# Shaping a nanobody against the protease Prp

An arginine projects from a strand of Oscillospiraceae Prp, a ribosomal processing cysteine protease, offering a binder both a positive charge and a long side chain to lie against. Nearby are two aspartates and a helix bearing leucines and aromatic rings.

Target: MICADFFRNEHDRLVGFRITGHAGYADYGEDVCCASVSSAVMLTANTVTEAFKIKADVAVEENEIILRLENDSSEEGDKLILGLLTHLYFLAEEFSGRIKVTVRDN

Starting nanobody: EVQLVESGGGLVQPGGSLRLSCAASGYTVSTWTNGWYRQAPGKGREFVAAIDTQGFTDYADSVKGRFTISRDNSKNTVYLQMNSLRAEDTAVYYCAAEKYSYDGTRYWGQGTQVTVSS

In silico complex, binder last:
């Protein structure tokens, strides 16, 4: 199961995310789900840091991807992260029971 | 129109208990994420507890084991049971709600004062 946690500040701007979950289970359906999520997450992270040149702390490990904006007032960063959030809600419907999307305060 | 109305705040001694209520209208509490936040004087608003559409709960570390969030779908009401209250729990407590698929909008109640003092 993939857990996608999104972080918002006191002004309801999205400032980061943490995506966790396992890949490589024998269950074929989970492998496709992980690939879909990982691709969307990496597209978002690269768009934030390389296309928009927004400063962010990015950590990528085998089962965990974290992004945190340095400037929590970034409007562009907020909308890029919201795009990923919205996309993962659609993927959670497509891969029923395999993705949990949660918005948290930080 | 979404409305949240908190009640149940008051003055209580350390170690005491209170139950806060949040009467919701304009949406069904079981189909949204509902939460409690608090703001002490001179501080920012902080997360206390949340309950999602599947009934999963989450708590701030400072209140785990002492506070319990719950809901009553027949009354369209969300509760915060606060036990073992401490002076540090003194704050205005706010009920909040958001769609399960968060879209950048969060709805707030007016707040209810909780004061813990001897």
């Amino acid at each position: 199961m993939i857990c996608a946690d999104f972080f918002r500040n006191e002004h309801d701007r999205l400032v980061g995310f943490r995506i966790t979950g396992h890949a490589g289970y024998a269950d074929y359906g989970e492998d496709v789900c992980c690939a879909s999520v990982s691709s969307a997450v990496m597209l978002t992270a690269n768009t934030v840091t390389e296309a928009f040149k927004i400063k962010a702390d990015v950590a990528v490990e085998e089962n965990e991807i974290i992004l945190r904006l340095e400037n929590d007032s970034s409007e562009e960063g907020d909308k890029l992260i919201l795009g990923l959030l919205t996309h993962l809600y659609f993927l959670a419907e497509e891969f029923s029971g395999r993705i949990k999307v949660t918005v948290r305060d930080n | 129109e979404v409305q949240l109305v908190e009640s149940g705040g008051g003055l209580v001694q350390p170690g005491g208990s209170l139950r806060l209520s949040c009467a919701a209208s304009g949406y069904t509490v079981s189909t949204w994420t509902n939460g409690w936040y608090r703001q002490a004087p001179g501080k920012g608003r902080e997360f206390v507890a949340a309950i999602d559409t599947q009934g999963f709960t989450d708590y701030a570390d400072s209140v785990k084991g002492r506070f319990t969030i719950s809901r009553d779908n027949s009354k369209n009401t969300v509760y915060l049971q606060m036990n073992s209250l401490r002076a540090e729990d003194t704050a205005v407590y706010y009920c909040a709600a958001e769609k399960y698929s968060y879209d950048g909008t969060r709805y707030w109640g007016q707040g209810t004062q909780v004061t813990v003092s001897s």

All structures and outcomes here are computed predictions, and none has been measured. Numbering runs sequentially along each chain, without an antibody scheme. Each trial mutates the incumbent, the best design so far, and is compared with it.

## CDR3 between the target's Arg8 and Tyr89

Trial 1 is Tyr100→Asp + Tyr102→Phe. Tyr100 makes a backbone hydrogen bond to target Tyr89, while Tyr102 rests on target Arg8, Leu85 and Val103. Predicted affinity decreases sharply. No reliable pose emerges, and the two mutations' effects cannot be separated.

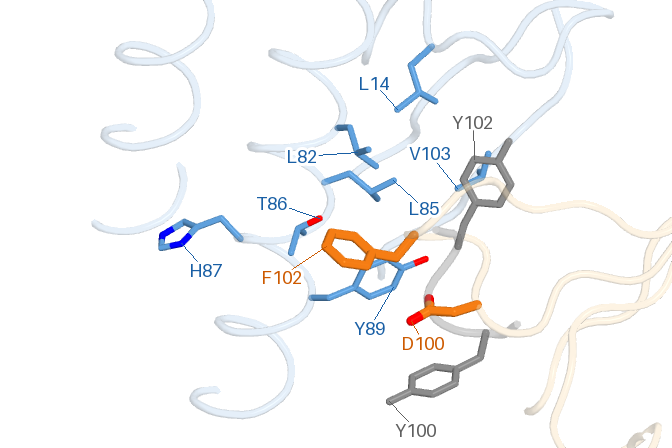
Tyr100→Asp + Tyr102→Phe overlaid on the earlier pose, with old side chains gray, new ones orange, and target residues, including Leu85 and Tyr89, blue. These views use one predicted model apiece and draw its polar contacts as dashes; the discussion ignores those that don't recur across predictions.

Trial 2, Glu98→Trp, replaces a salt-bridge partner of target Arg8. This is predicted to weaken binding greatly. The nanobody's placement becomes uncertain, suggesting that the charge pair anchors this design.

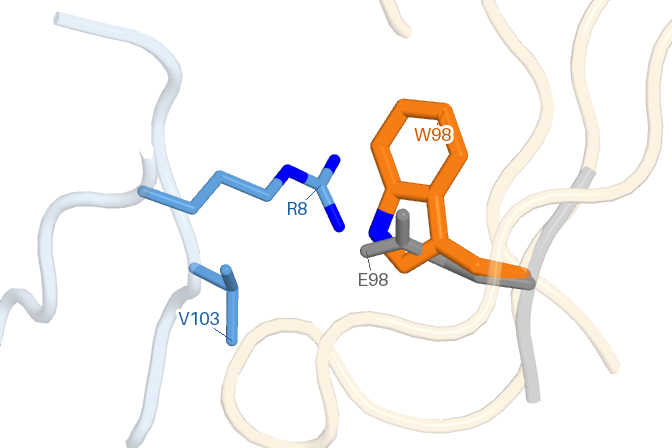
Glu98→Trp on the earlier pose, beside target Arg8 and Val103.

Trial 3 combines Ser101→Ile + Tyr102→Phe. The serine touches target Tyr89, and the tyrosine meets Arg8, Leu85 and Val103. Predicted affinity is about unchanged, so the incumbent stays. Ile101 spreads across target Thr86, Tyr89 and Phe90, and framework Tyr37 gains a hydrogen bond to target Arg8, but Phe102 only grazes target Leu82. Gains and losses may cancel.

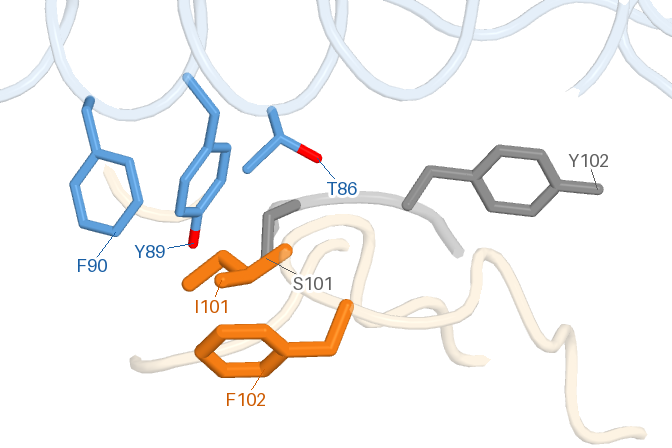
Ser101→Ile + Tyr102→Phe near target Thr86, Tyr89 and Phe90, with the old binder overlaid on the new pose.

In trial 4, Ser101→Pro changes only that serine against target Tyr89. It is predicted to improve binding and is carried forward. Pro101 keeps the contact, both flanking tyrosines now lean on Tyr89 too, and binder Tyr37 hydrogen-bonds to target Arg8. Proline restricts the backbone, which may hold CDR3 in a suitable shape.

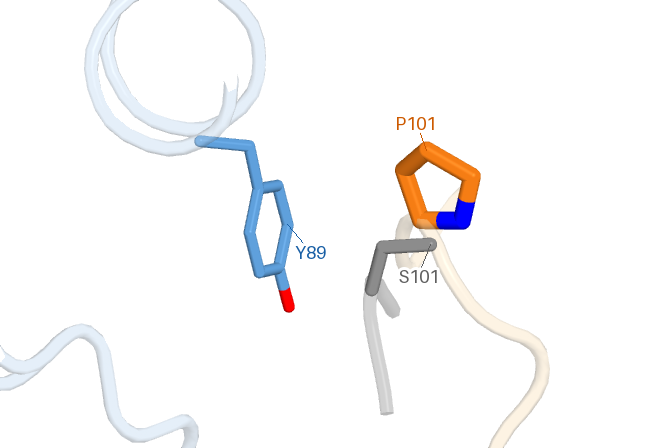
Ser101→Pro beside target Tyr89.

Trial 5 tries Glu98→Trp on the new incumbent, whose glutamate pairs with target Arg8 and touches Val103. The mutation is expected to hurt badly. The complex has no dependable pose, so the proline apparently cannot compensate for the missing salt bridge.

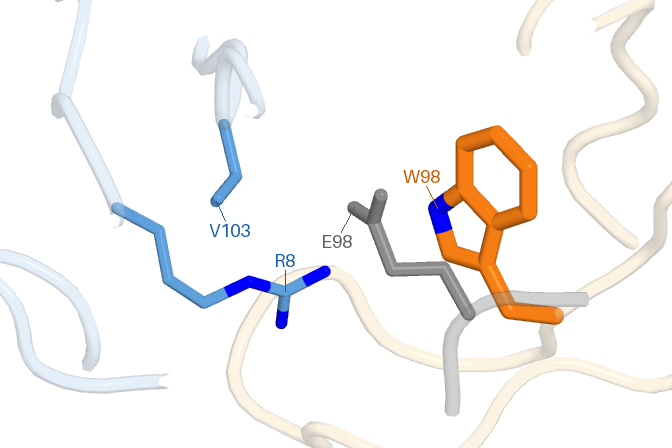
Glu98→Trp near target Arg8 and Val103.

## The patch around target Leu85 and Val103

Trial 6 is Phe56→Tyr + Tyr102→Trp. Phe56 in CDR2 lies against target Lys100, and Tyr102 against target Leu85, Tyr89 and Val103. The pair is predicted to impair binding severely, leaving no clear pose. Tryptophan may be too bulky here, though the CDR2 mutation could contribute.

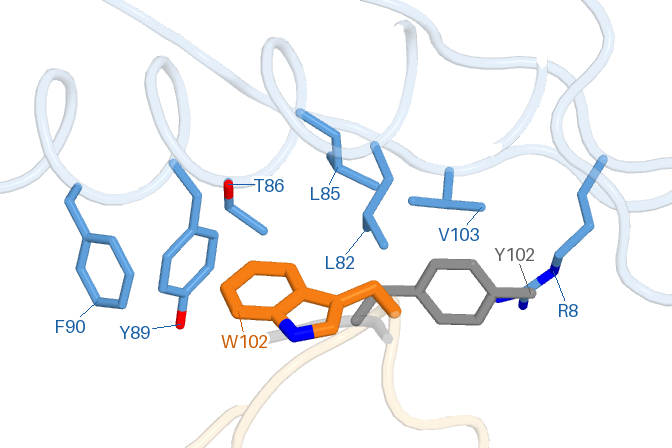
Tyr102→Trp among target Leu85, Tyr89 and Val103.

Trial 7, Tyr102→Ala, removes the ring from those same contacts. Predicted affinity decreases steeply and the pose is unresolved. A methyl group probably cannot cover this hydrophobic patch.

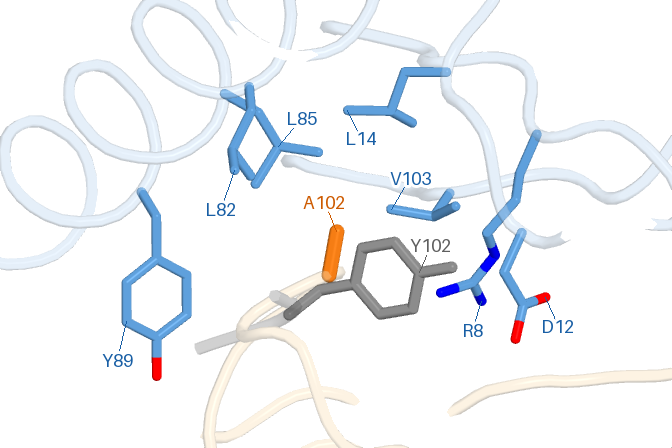
Tyr102→Ala near target Leu14, Leu85 and Val103.

Trial 8 brings Gln54→Ser + Tyr100→Met. Gln54 in CDR2 has no consistent partner, while Tyr100 leans on target Tyr89. Predicted affinity increases, and both mutations join the incumbent. Ser54 stays unengaged and Met100 keeps the Tyr89 contact. Binder Tyr102 leaves Tyr89, now reaching target Leu14 and the Asp12 backbone. Flexible methionine may let the loop settle differently, but neither mutation is tested alone.

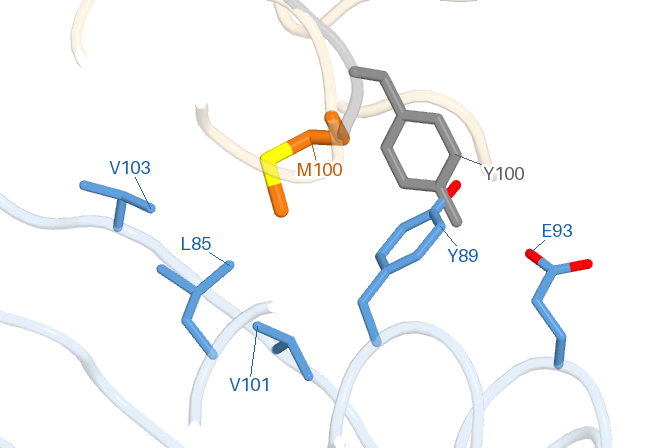
Tyr100→Met near target Tyr89 and Val103.

Trial 9, Tyr102→Met, replaces a residue that covers target Leu14, Leu85 and Val103 and hydrogen-bonds to the Asp12 backbone. It is predicted to diminish binding greatly, with no trustworthy pose. Hydrophobicity alone seems insufficient, as methionine has neither the flat ring nor the hydroxyl.

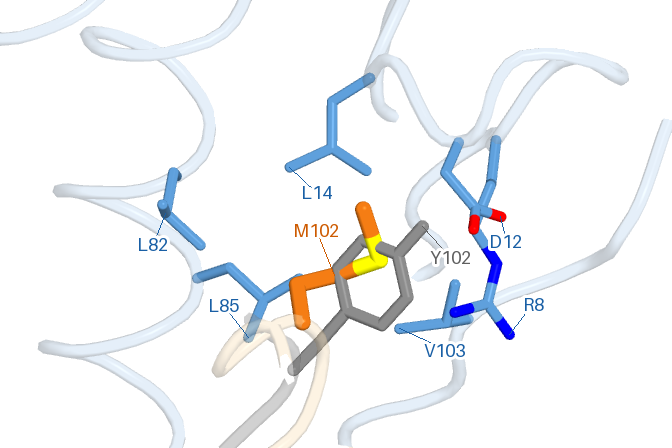
Tyr102→Met near target Asp12, Leu14 and Leu85.

## CDR3 beside the target's Asp12 loop

Trial 10 is Lys99→Tyr + Gly104→Leu. The lysine has no lasting contact, and the glycine brushes target Asp12. Together they are expected to hurt. The pose shifts, with Tyr99 grazing target Tyr89 and Leu104 settling on target Leu14, Leu85 and Val103. Binder Tyr102 loses Leu14 and its Asp12 hydrogen bond, suggesting competition for one patch.

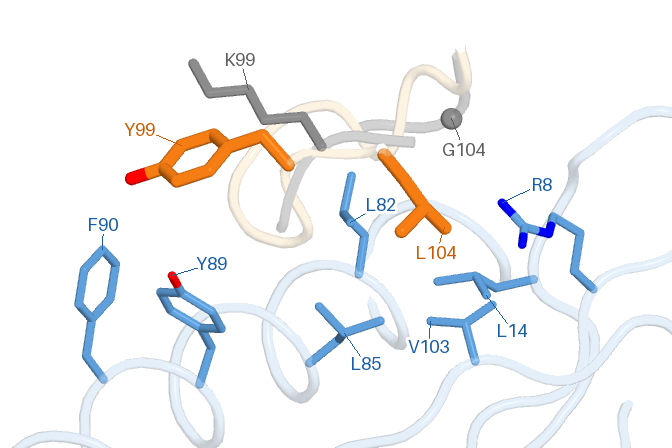
Lys99→Tyr + Gly104→Leu near target Leu14, Leu85 and Tyr89.

Trial 11, Tyr102→Phe + Gly104→Leu, changes the tyrosine on that patch and the glycine by target Asp12. Predicted affinity decreases sharply. Leu104 takes target Leu14, Leu82 and Val103, while Phe102 moves to target Thr86 and Phe90. Binder Tyr37 loses its hydrogen bond to target Asp105. Without a hydroxyl, the ring may be easier to displace.

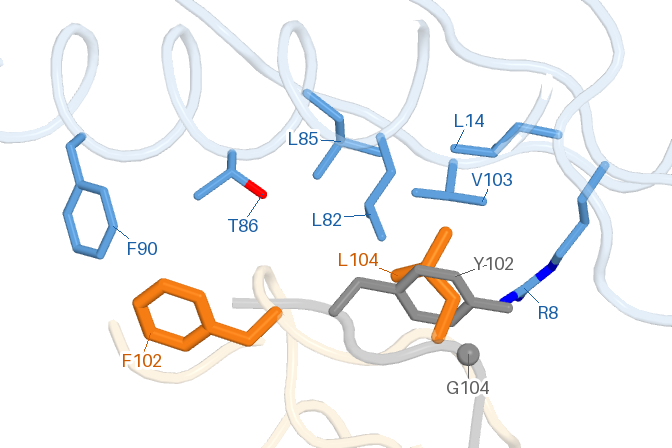
Tyr102→Phe + Gly104→Leu near target Leu14, Thr86 and Phe90, with the old binder overlaid on the new pose.

Trial 12 isolates Gly104→Leu at the light contact with target Asp12. It is predicted to weaken binding. The leucine meets target Leu14 and Val103 and forms a backbone hydrogen bond to Arg8. However, binder Tyr37, Asp58 and Tyr102 lose their polar links to target Asp105, Arg104 and Asp12, respectively. The added packing seems not to repay those losses.

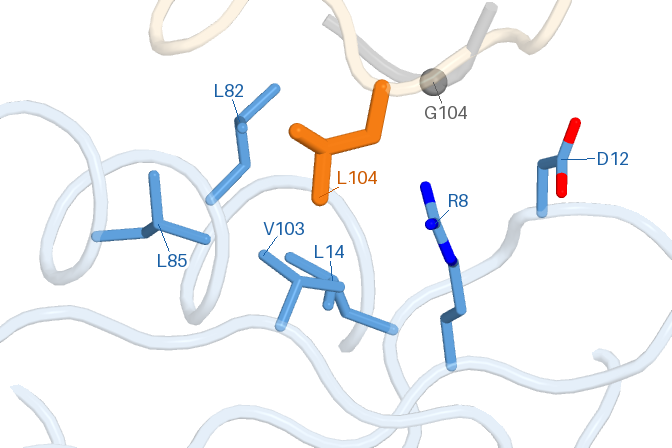
Gly104→Leu near target Arg8, Leu14 and Val103.

Trial 13, Gly104→Leu + Thr105→Lys, alters the same glycine and a threonine with no regular partner. The pair is predicted to impair binding severely. Lys105 only skims target Asp12, while Leu104 again appears to crowd out Tyr102, which loses target Asp12, Leu14 and Leu85.

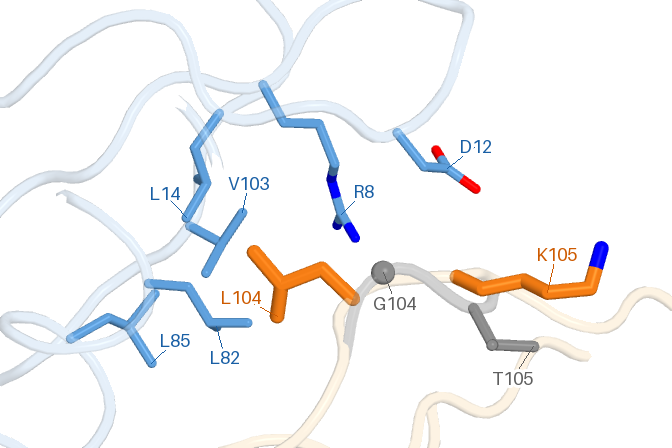
Gly104→Leu + Thr105→Lys near target Asp12, Leu14 and Leu85.

## The charged cluster of target Arg8, Asp12 and Asp105

Trial 14 applies Glu98→Trp to the current incumbent, whose glutamate still pairs with target Arg8. Predicted affinity decreases greatly. Trp98 scarcely reaches target Arg8 and Val103, and binder Tyr37 and Tyr102 lose their hydrogen bonds to the cluster. The swap appears to unsettle neighboring contacts here.

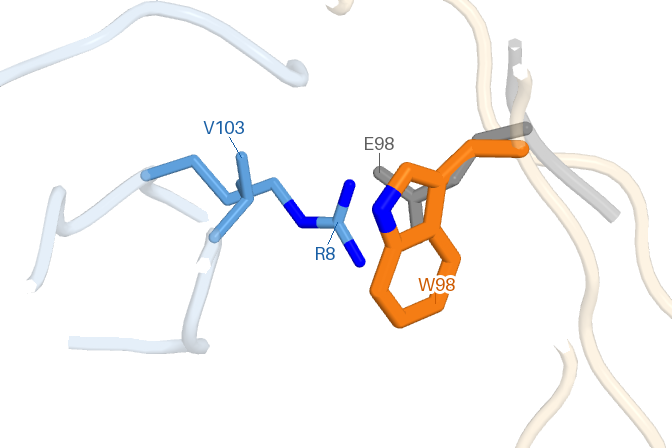
Glu98→Trp with target Arg8 and Val103.

Trial 15 is Phe56→His + Arg106→Tyr. Phe56 touches target Lys100. Arg106 forms salt bridges with target Asp12 and Asp105, and lies against Arg8 despite their like charges. The combination is expected to hurt severely, and no credible pose remains. Losing the salt bridges is a plausible cause, though not an isolated one.

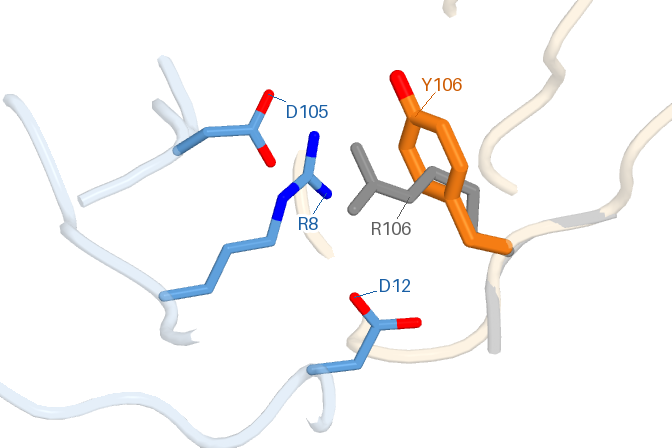
Arg106→Tyr on the earlier pose, beside target Arg8, Asp12 and Asp105.

Trial 16, Gly104→Glu, replaces the glycine skimming target Asp12. It is predicted to diminish binding sharply, leaving the placement uncertain. Repulsion from the aspartate may contribute, and since leucine also fares poorly, the loop may need glycine's small size or backbone freedom.

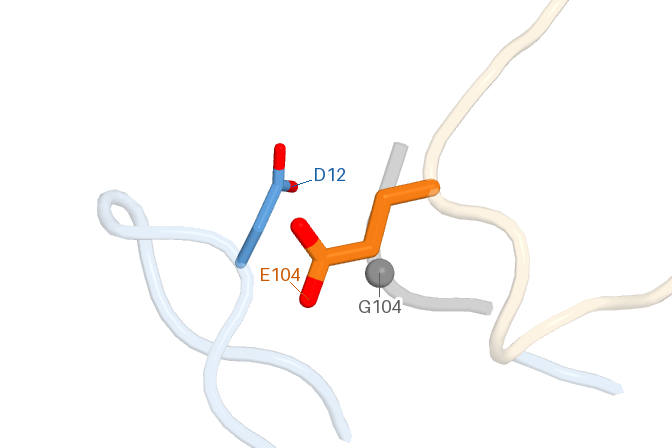
Gly104→Glu beside target Asp12.

Trial 17, Glu98→Trp + Thr105→Lys, changes the salt-bridge partner of target Arg8 and the unengaged threonine. The pair is predicted to strengthen binding, and both are kept. Trp98 now rests on Arg8, as aromatic rings often do with arginine, while Lys105 just brushes target Asp12. Binder Met100 gains target Val103, Pro101 gains target Phe90, and Arg106 hydrogen-bonds to the target's Asn9 backbone.

Only Lys105 separates this variant from trial 14, so the tryptophan's effect depends on it. Attraction to Asp12 might steer the loop, but so faint a contact does not explain the reversal.

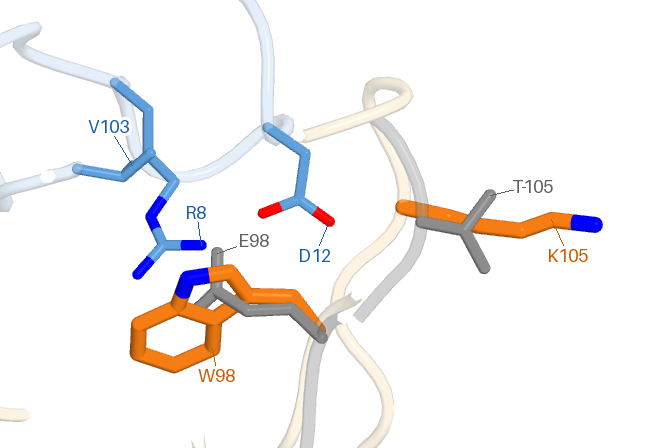
Glu98→Trp + Thr105→Lys near target Arg8, Asp12 and Val103.

Trial 18 is Pro101→Asn + Arg106→Tyr. The proline sits on target Tyr89 and Phe90, and the arginine engages target Arg8, Asn9, Asp12 and Asp105. Predicted affinity decreases steeply, with no reliable pose. Lost loop rigidity, lost charge pairing or both could be responsible.

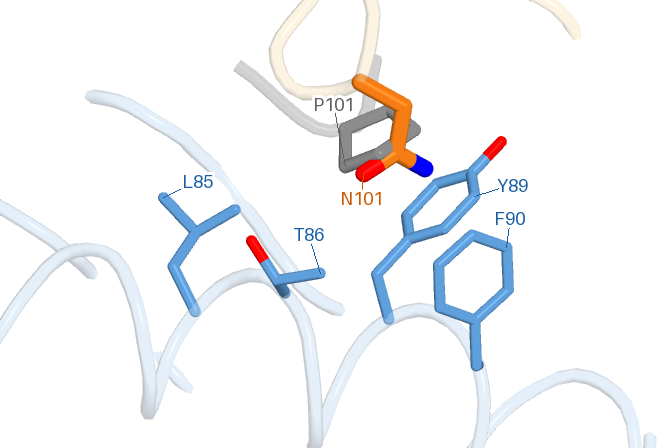
Pro101→Asn on the earlier pose, near target Tyr89 and Phe90.

## The whole interface

The best design carries Gln54→Ser + Glu98→Trp + Tyr100→Met + Ser101→Pro + Thr105→Lys. It is predicted to bind far better than the start, with a confidently modelled interface.

Final nanobody: EVQLVESGGGLVQPGGSLRLSCAASGYTVSTWTNGWYRQAPGKGREFVAAIDTSGFTDYADSVKGRFTISRDNSKNTVYLQMNSLRAEDTAVYYCAAWKMPYDGKRYWGQGTQVTVSS

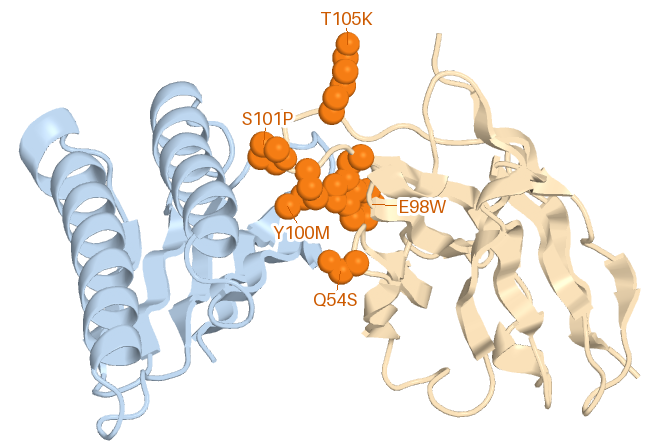
The final complex, with the target pale blue, the binder pale orange and mutated side chains as orange spheres.

The predictions favor a CDR3 that combines hydrophobic packing with polar anchors. Binder position 102 suits tyrosine, its ring covering target Leu14, Leu85 and Val103 while it hydrogen-bonds to the Asp12 backbone. Proline at 101 and methionine at 100 fit against target Tyr89, and arginine at 106 bridges target Asp12 and Asp105. Facing target Arg8, position 98 favors glutamate over tryptophan unless Lys105 comes too. Outside CDR3, binder Tyr37 hydrogen-bonds to target Arg8 and Asp105, while binder Asp52 and Asp58 pair with target Lys100 and Arg104.

The predictions argue against removing the ring at binder position 102, putting leucine or glutamate in place of Gly104 and, less certainly, giving up Arg106. Extra hydrophobic contact is not expected to help when it displaces these anchors.